The target is the THUMP domain of a probable tRNA sulfurtransferase from Lactococcus lactis subsp. cremoris.

Target sequence: AEVSNRLTKVFGIQNFSPSIKVEKSMPIIKKEVVALFKEIYSEGQTFKIATRRADHNFELDSTELNIALGDVVFDNFSYAKVQMKKPDITLRVEIRQDATYLSFED

Starting minibinder sequence: SPHYNFYLMIFMRKGAKKPDEKKLVEAAKEVLGIDPGTPATIDEDDLSADYDENDDYGEDDYESVYVITFNL

Co-folded model of the target and the binder:
């Protein structure tokens, strides 16, 4: 918190998130989403999936990604709840030309 | 393990001035406990790029986004 405060106050940063570079493959993306969620989720927290797709050759668009990844979370975390406004956790997914980038924001 | 690329997304507050990128990378290493000698690059993400109409990435909430790549 104190270390985060230095970045936000000195550089004008709103927030920052570690990101995982993942192959653009739905099976791999799903696996890594579950792994990341397992590390950060606490019972009772709400979440949403927020996706952005810059590579329009990718097999799913943002809406389809949100649904597919939300379903994977539900399948693996029975008590998780989606909340679109002010969720406890936002899991961000970005499909770029070179790779998929996963991060979370709480 | 030293052979993974680690990525840090940095979301700049509305109205923030463009940061000194070298200083930002150095500060990020310090905050994250990454060795100062670790190779790193920084790139500004183009928020105006052509994305899906239904993308919900919070573009209205941020001035800009940077991605730092650390070669661990």
């Amino acid at each position: 918190a104190e270390v985060s405060n230095r970045l936000t106050k000195v550089f004008g940063i709103q927030n920052f998130s570690p990101s995982i570079k993942v192959e653009k493959s739905m099976p791999i993306i799903k696996k890594e989403v579950v792994a990341l969620f397992k590390e950060i989720y606490s019972e009772g927290q709400t979440f949403k999936i927020a996706t952005r797709r810059a590579d329009h050759n990718f097999e799913l668009d943002s809406t389809e990604l949100n649904i597919a990844l939300g379903d994977v979370v539900f399948d693996n975390f029975s008590y998780a709840k989606v909340q679109m406004k002010k969720p406890d956790i936002t899991l961000r997914v970005e499909i770029r030309q070179d790779a998929t980038y996963l991060s979370f924001e709480d | 393990s030293p052979h993974y690329n680690f990525y840090l997304m940095i979301f700049m507050r509305k109205g923030a001035k463009k940061p000194d990128e070298k200083k930002l990378v150095e500060a990020a290493k310090e905050v994250l406990g990454i060795d100062p000698g670790t190779p790193a690059t920084i790139d500004e993400d183009d928020l105006s790029a052509d994305y899906d109409e239904n993308d919900d990435y919070g573009e209205d909430d941020y001035e800009s986004v940077y991605v730092i790549t650390f070669n661990l």

All structures and effects described here are computed rather than measured, with each design judged at its modelled interface.

The first mutant changes Leu24 to Ala in the first helix of the starting binder, our initial reference, and is predicted to destabilize the complex. Leu24 rests against the target's Phe11, and with alanine there the binder cannot be placed reliably. A lone methyl group probably covers too little of that aromatic ring.

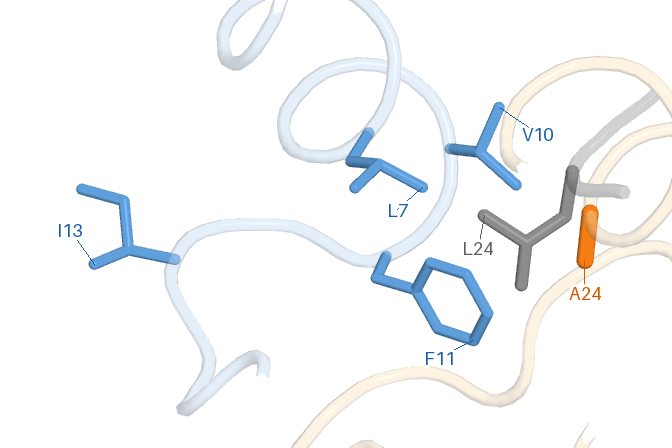
Leu24 to Ala near target Leu7, Val10, Phe11 and Ile13, with the old side chain gray, the new one orange and target residues blue. Dashes in these pictures mark polar contacts in a single prediction; the text goes by what most predictions agree on, which may be fewer bonds.

Combining Tyr7 to Phe, in the binder's first strand, with Tyr62 to Asn, in a loop, is expected to make little difference. Phe7 keeps the backbone hydrogen bond to target Ser19 and the packing against Lys21, but no longer leans on Ser19 or Tyr101. Asn62 only grazes target Gln14, where the tyrosine packs. The preserved backbone pairing may matter more than these side-chain contacts, and the reference is unchanged.

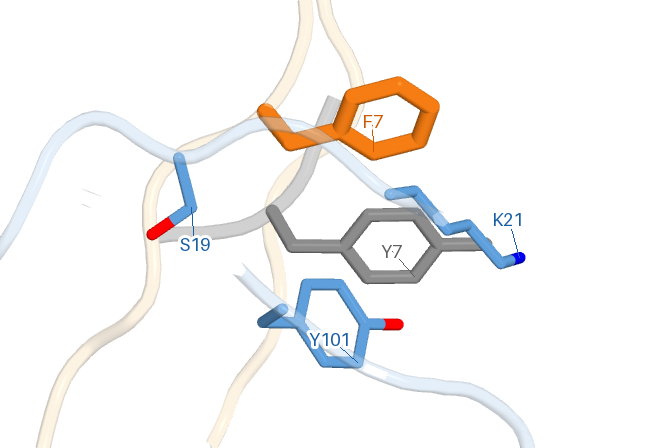
Tyr7 to Phe beside target Ser19, Lys21 and Tyr101.

Met12 to Trp in the first strand, together with Tyr51 to Asp in a loop, is expected to hurt. In the reference, Met12 touches target Ile13, while Tyr51 lies across target Arg52, Arg53 and Ala54. The mutant has no dependable bound arrangement. A rigid indole may crowd a spot that suits flexible methionine, or aspartate may lack the surface that tyrosine offers, but the two effects cannot be separated.

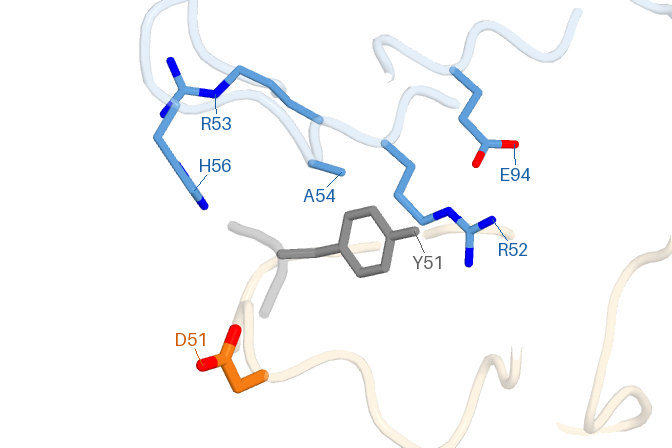
Tyr51 to Asp, overlaid on the earlier pose, near target Arg52, Arg53 and Ala54.

Changing the binder's Asn54 to Gly leaves predicted stability about the same. Neither residue makes a lasting contact with the target from this loop position, so the side chain appears dispensable. The starting design remains the reference.

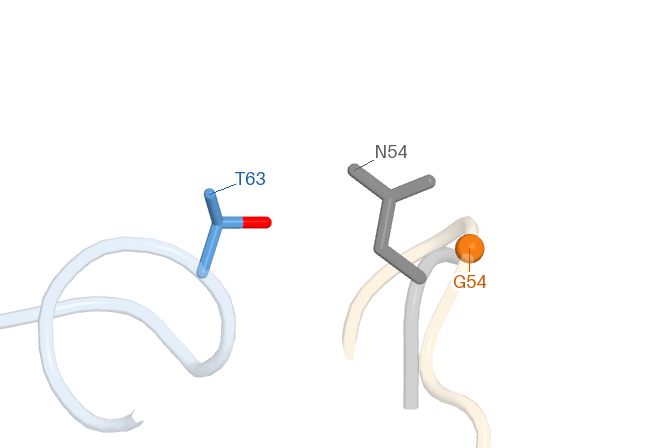
Asn54 to Gly, shown with target Thr63.

Two loop substitutions, Arg13 to Leu and Asp56 to Val, are predicted to destabilize the complex severely. Binder Arg13 hydrogen-bonds to the backbone of target Gly12 and Ile13 and lies against Gln14, while Asp56 forms a salt bridge with target Lys48. The mutant's position on the target is uncertain. Hydrocarbon side chains offer neither charge nor hydrogen bonds, which plausibly explains the loss, though either substitution could dominate.

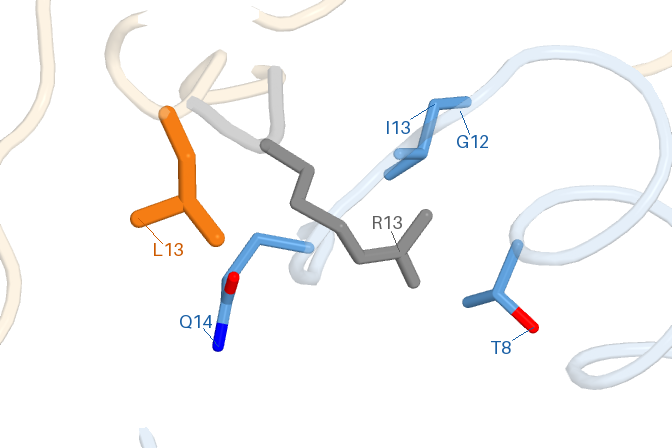
Arg13 to Leu, overlaid on the earlier pose, with target Thr8, Gly12, Ile13 and Gln14.

Val65 to Thr, in the binder's third strand, is predicted to stabilize the complex. Valine has no consistent partner, whereas threonine hydrogen-bonds to target Glu94 and Arg96 and packs against Glu94. Nearby, the backbone of binder Asp43 gains a bond to Arg96, although Asp45 loses its salt bridge to target Arg52. Threonine keeps the branched shape that strands favor and adds a hydroxyl, which likely suits this charged patch. This mutant becomes the reference.

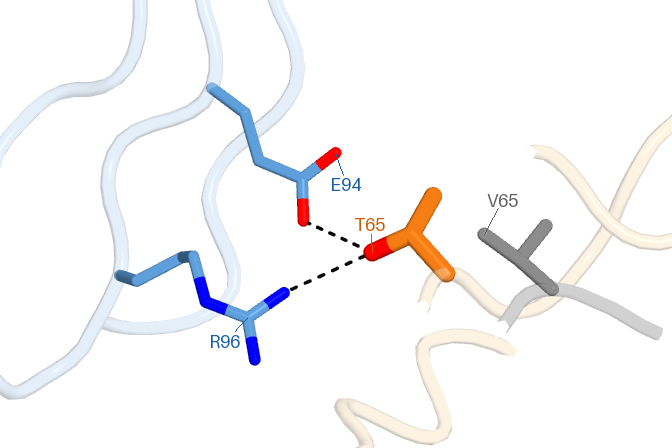
Val65 to Thr beside target Glu94 and Arg96.

In the second strand, Asp43 to Ser is expected to be neutral. Serine retains the backbone hydrogen bond to target Arg96 and adds one from its side chain, but binder Asp45 and Thr65 lose packing against target Arg96 and Glu94, respectively. Gains and losses seem to cancel, and Asp43 stays.

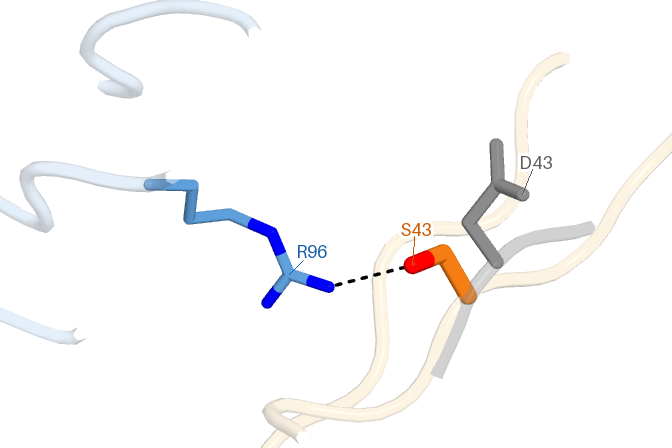
Asp43 to Ser beside target Arg96.

A mutant pairing Glu63 to Asp, in a loop, with Thr65 to Ser is expected to hurt. Position 63 gives up only a faint contact with target Arg52. Ser65 loses threonine's hydrogen bonds to target Glu94 and Arg96 and merely brushes the arginine. Threonine's methyl group may hold the hydroxyl in a useful orientation, although the accompanying substitution prevents a firm assignment. The reference keeps Glu63 and Thr65.

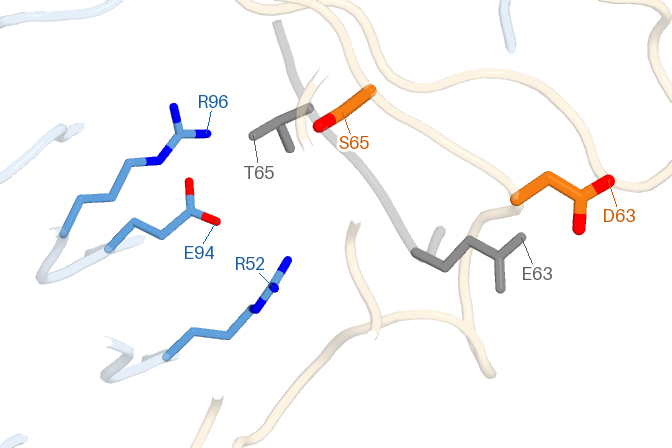
Thr65 to Ser and Glu63 to Asp with target Arg52, Glu94 and Arg96.

Asp45 to Ala in the second strand, together with Leu47 to Gln in the following loop, is expected to help. Asp45 packs against target Arg96 but sits close to Glu94, another negative charge, whereas alanine touches that area only lightly. Gln47 loses leucine's contact with target Arg52, while binder Ala49 picks up that arginine and the Ser48 backbone bonds to target His56. Relief of charge repulsion is a plausible cause, though this pair alone cannot establish it. Both substitutions enter the reference.

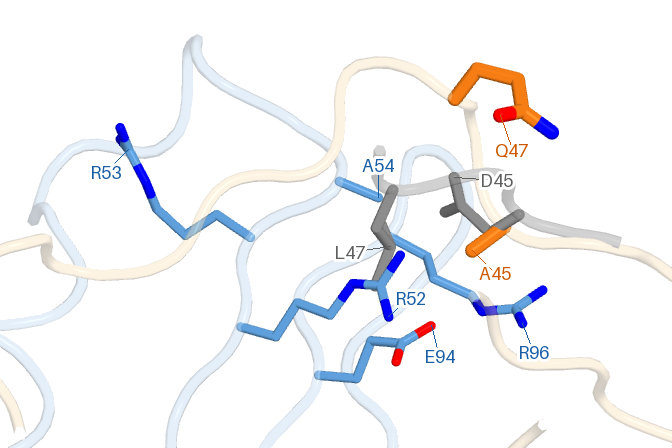
Asp45 to Ala and Leu47 to Gln near target Arg52, Ala54, Glu94 and Arg96.

The loop substitution Glu59 to Gln has no appreciable predicted effect. Glutamate only skims target Lys85, and glutamine finds no regular partner. A charge so loosely engaged probably contributes little, and the substitution is not kept.

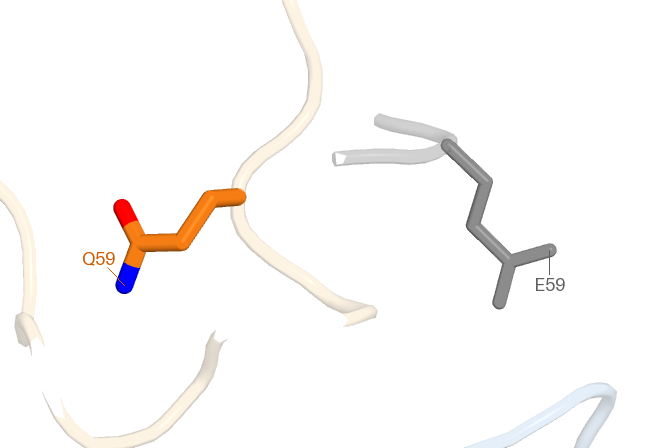
Glu59 to Gln, with the old binder overlaid on the new pose and no target residue close enough to draw.

Next door, Asp60 to Ile is expected neither to help nor to hurt. Aspartate forms salt bridges with target Lys48 and Arg92, and isoleucine trades them for packing against target Gln14. Surface salt bridges often yield little net benefit because water competes for both charges, which may make this an even exchange. Asp60 is retained.

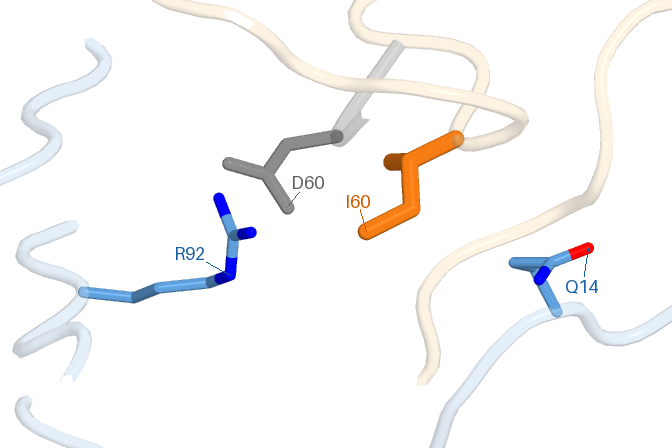
Asp60 to Ile near target Gln14 and Arg92, with the old binder overlaid on the new pose.

In the binder's first helix, Val31 to Leu leaves the modelled complex about as stable as before. Valine already meets target Val3 and Leu7, and leucine extends the contact to Ser4 and Phe16. This largely hydrophobic patch seems to accept extra bulk without rewarding it, so the reference stands.

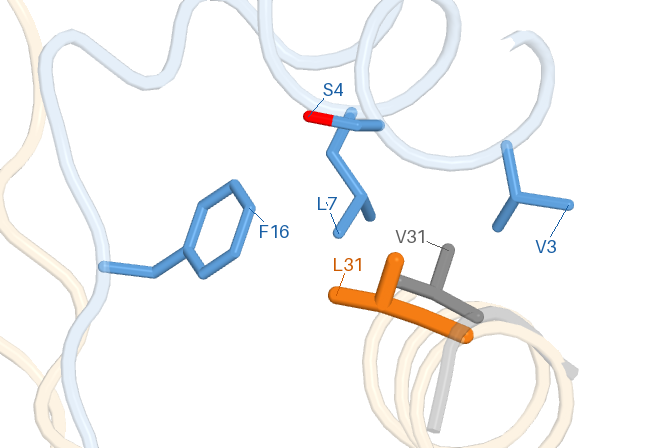
Val31 to Leu among target Val3, Ser4, Leu7 and Phe16.

Gln47 to Leu, which restores the starting loop residue, is predicted to stabilize the complex. Where glutamine has no persistent contact, leucine nestles against target Arg52, Ala54 and Glu94, and its backbone hydrogen-bonds to Arg52. Binder Asp50 also gains a salt bridge to Arg52. Charged side chains have hydrocarbon stems, and leucine probably uses these as a nonpolar seat. This mutant becomes the reference. It differs from the earlier Val65 to Thr mutant only by Ala45, so the alanine is expected to help in its own right.

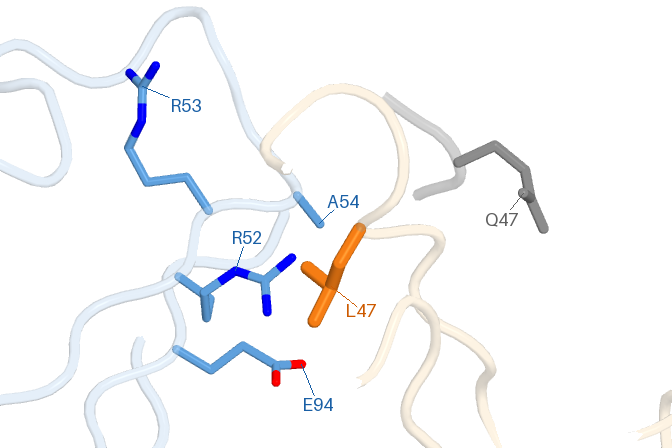
Gln47 to Leu near target Arg52, Ala54 and Glu94, with the old binder overlaid on the new pose.

Ile10 to Met in the first strand, combined with Ala28 to Lys in the first helix, is expected to hurt badly. Ile10 sits against target Ile13, whereas methionine contacts target Phe11, Gln14 and Phe16. Lys28 loses alanine's slight touch on target Leu7. The whole binder shifts, its Phe11 loses a backbone hydrogen bond to target Gln14, and its Phe6 and Met12 leave target Pro18 and Ile13. Disturbed strand pairing is a likely explanation, but either substitution could trigger it, and neither is kept.

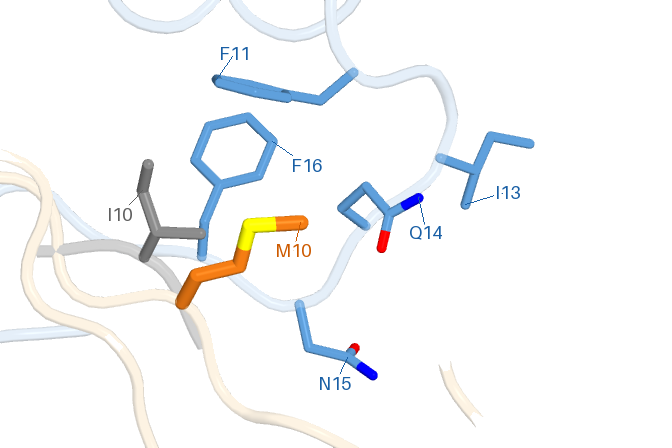
Ile10 to Met with target Phe11, Ile13, Gln14 and Phe16.

In the third strand, Tyr66 to Val is predicted to destabilize the complex. Both residues make only marginal contact with target Arg96, so the local contacts do not explain the result. Binder Asp50 does lose its hold on target Arg52 and His56, suggesting an indirect effect on that loop. Tyr66 stays.

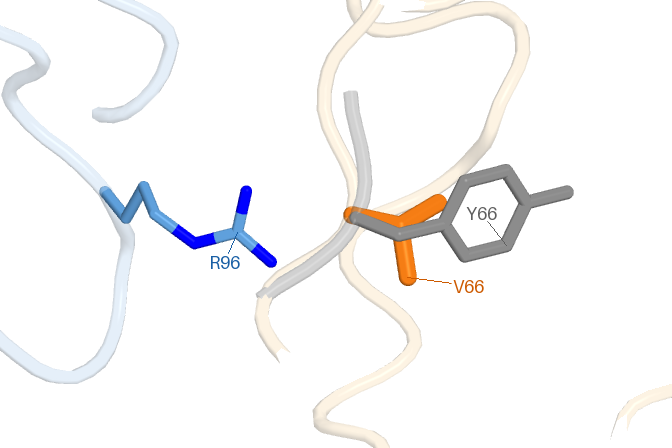
Tyr66 to Val near target Arg96.

With Val31 to Phe, predicted stability is essentially unchanged. Like leucine, the ring keeps the contacts with target Val3 and Leu7 and reaches Ser4 and Phe16. Touching more of this patch again brings no evident advantage, and valine remains in the reference.

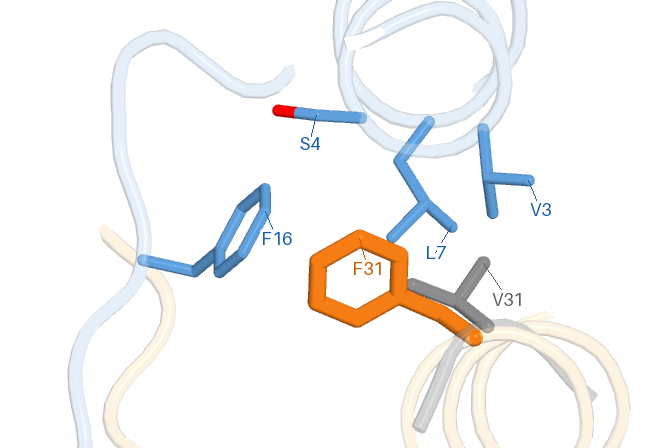
Val31 to Phe among target Val3, Ser4, Leu7 and Phe16.

Changing Val31 to Ala along with Leu47 to Glu is expected to hurt. Ala31 still reaches target Val3 and Leu7, but Glu47 abandons leucine's contacts with target Arg52, Ala54 and Glu94, and binder Asp50 loses its salt bridge to Arg52. The contacts point toward position 47, where a carboxylate might be repelled by Glu94, although a cost from the smaller Ala31 cannot be excluded. The pair is set aside.

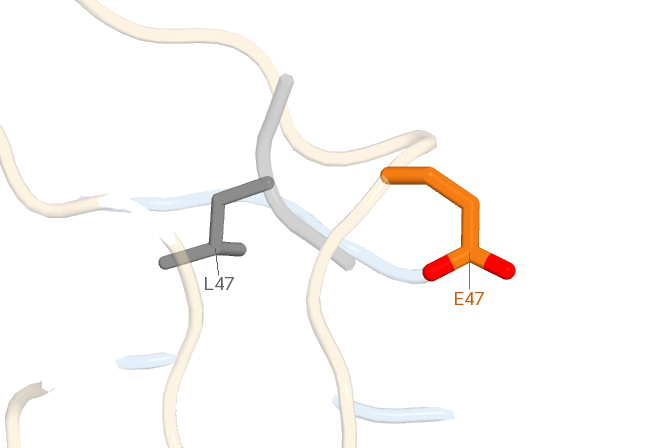
Leu47 to Glu, with the old binder overlaid on the new pose and no target residue close enough to draw.

Leu47 to Ile is predicted to be about as stable in the complex as the reference. Isoleucine covers the same target residues, Arg52, Ala54 and Glu94, although the backbone hydrogen bond to Arg52 and binder Asp50's salt bridge to it both disappear. This suggests that nonpolar packing is the main contribution here. Leucine is retained.

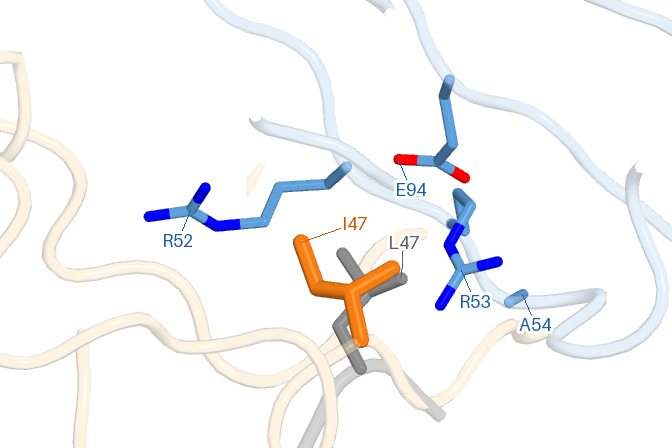
Leu47 to Ile with target Arg52, Arg53, Ala54 and Glu94.

Leu47 to Asn is predicted to destabilize the complex. Asparagine branches at the same point as leucine, yet keeps none of its contacts with target Arg52, Ala54 and Glu94, and binder Asp50 loses interactions with target Arg52 and His56. Like glutamine, this polar amide probably prefers water to the surface that leucine occupies. The reference stays as it is.

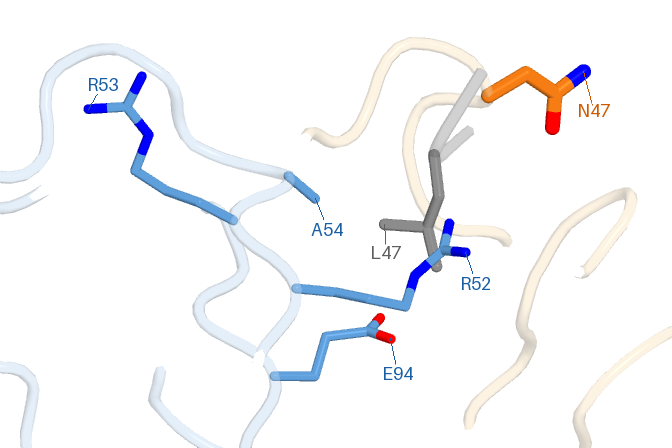
Leu47 to Asn with target Arg52, Arg53, Ala54 and Glu94.

The best design overall is the one obtained with Gln47 to Leu. It differs from the start by Asp45 to Ala and Val65 to Thr, and is predicted to form a far more stable complex, with a confidently modelled interface.

Its sequence: SPHYNFYLMIFMRKGAKKPDEKKLVEAAKEVLGIDPGTPATIDEADLSADYDENDDYGEDDYESTYVITFNL

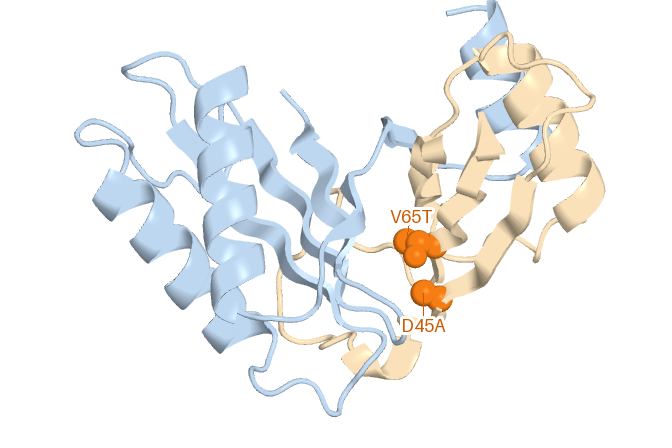
The whole final complex, with the target pale blue, the binder pale orange and the side chains that differ from the start as orange spheres.

Against this target, the predictions favor a binder whose first strand and adjoining loop pair with the target's backbone: Tyr7 with target Ser19, Met9 with Ser17, Phe11 with Gln14 and Asn15, and Arg13 with Gly12. Binder Ile10 and Met12 cover target Ile13. They and Arg13 are best preserved, though the evidence for each comes from a double mutant. In the binder's helix, position 24 favors leucine over alanine against target Phe11, while position 31 accepts valine, leucine or phenylalanine about equally.

On the target's charged face, around Arg52, Glu94 and Arg96, the predictions favor a small, uncharged residue at binder position 45, leucine or isoleucine at 47, and threonine at 65, where a hydroxyl on a branched side chain can reach both Glu94 and Arg96. Binder Tyr66 is worth keeping despite its scant direct contact. The models argue against an acidic side chain close to target Glu94, a polar residue at binder position 47, and any change that pulls the paired strands apart.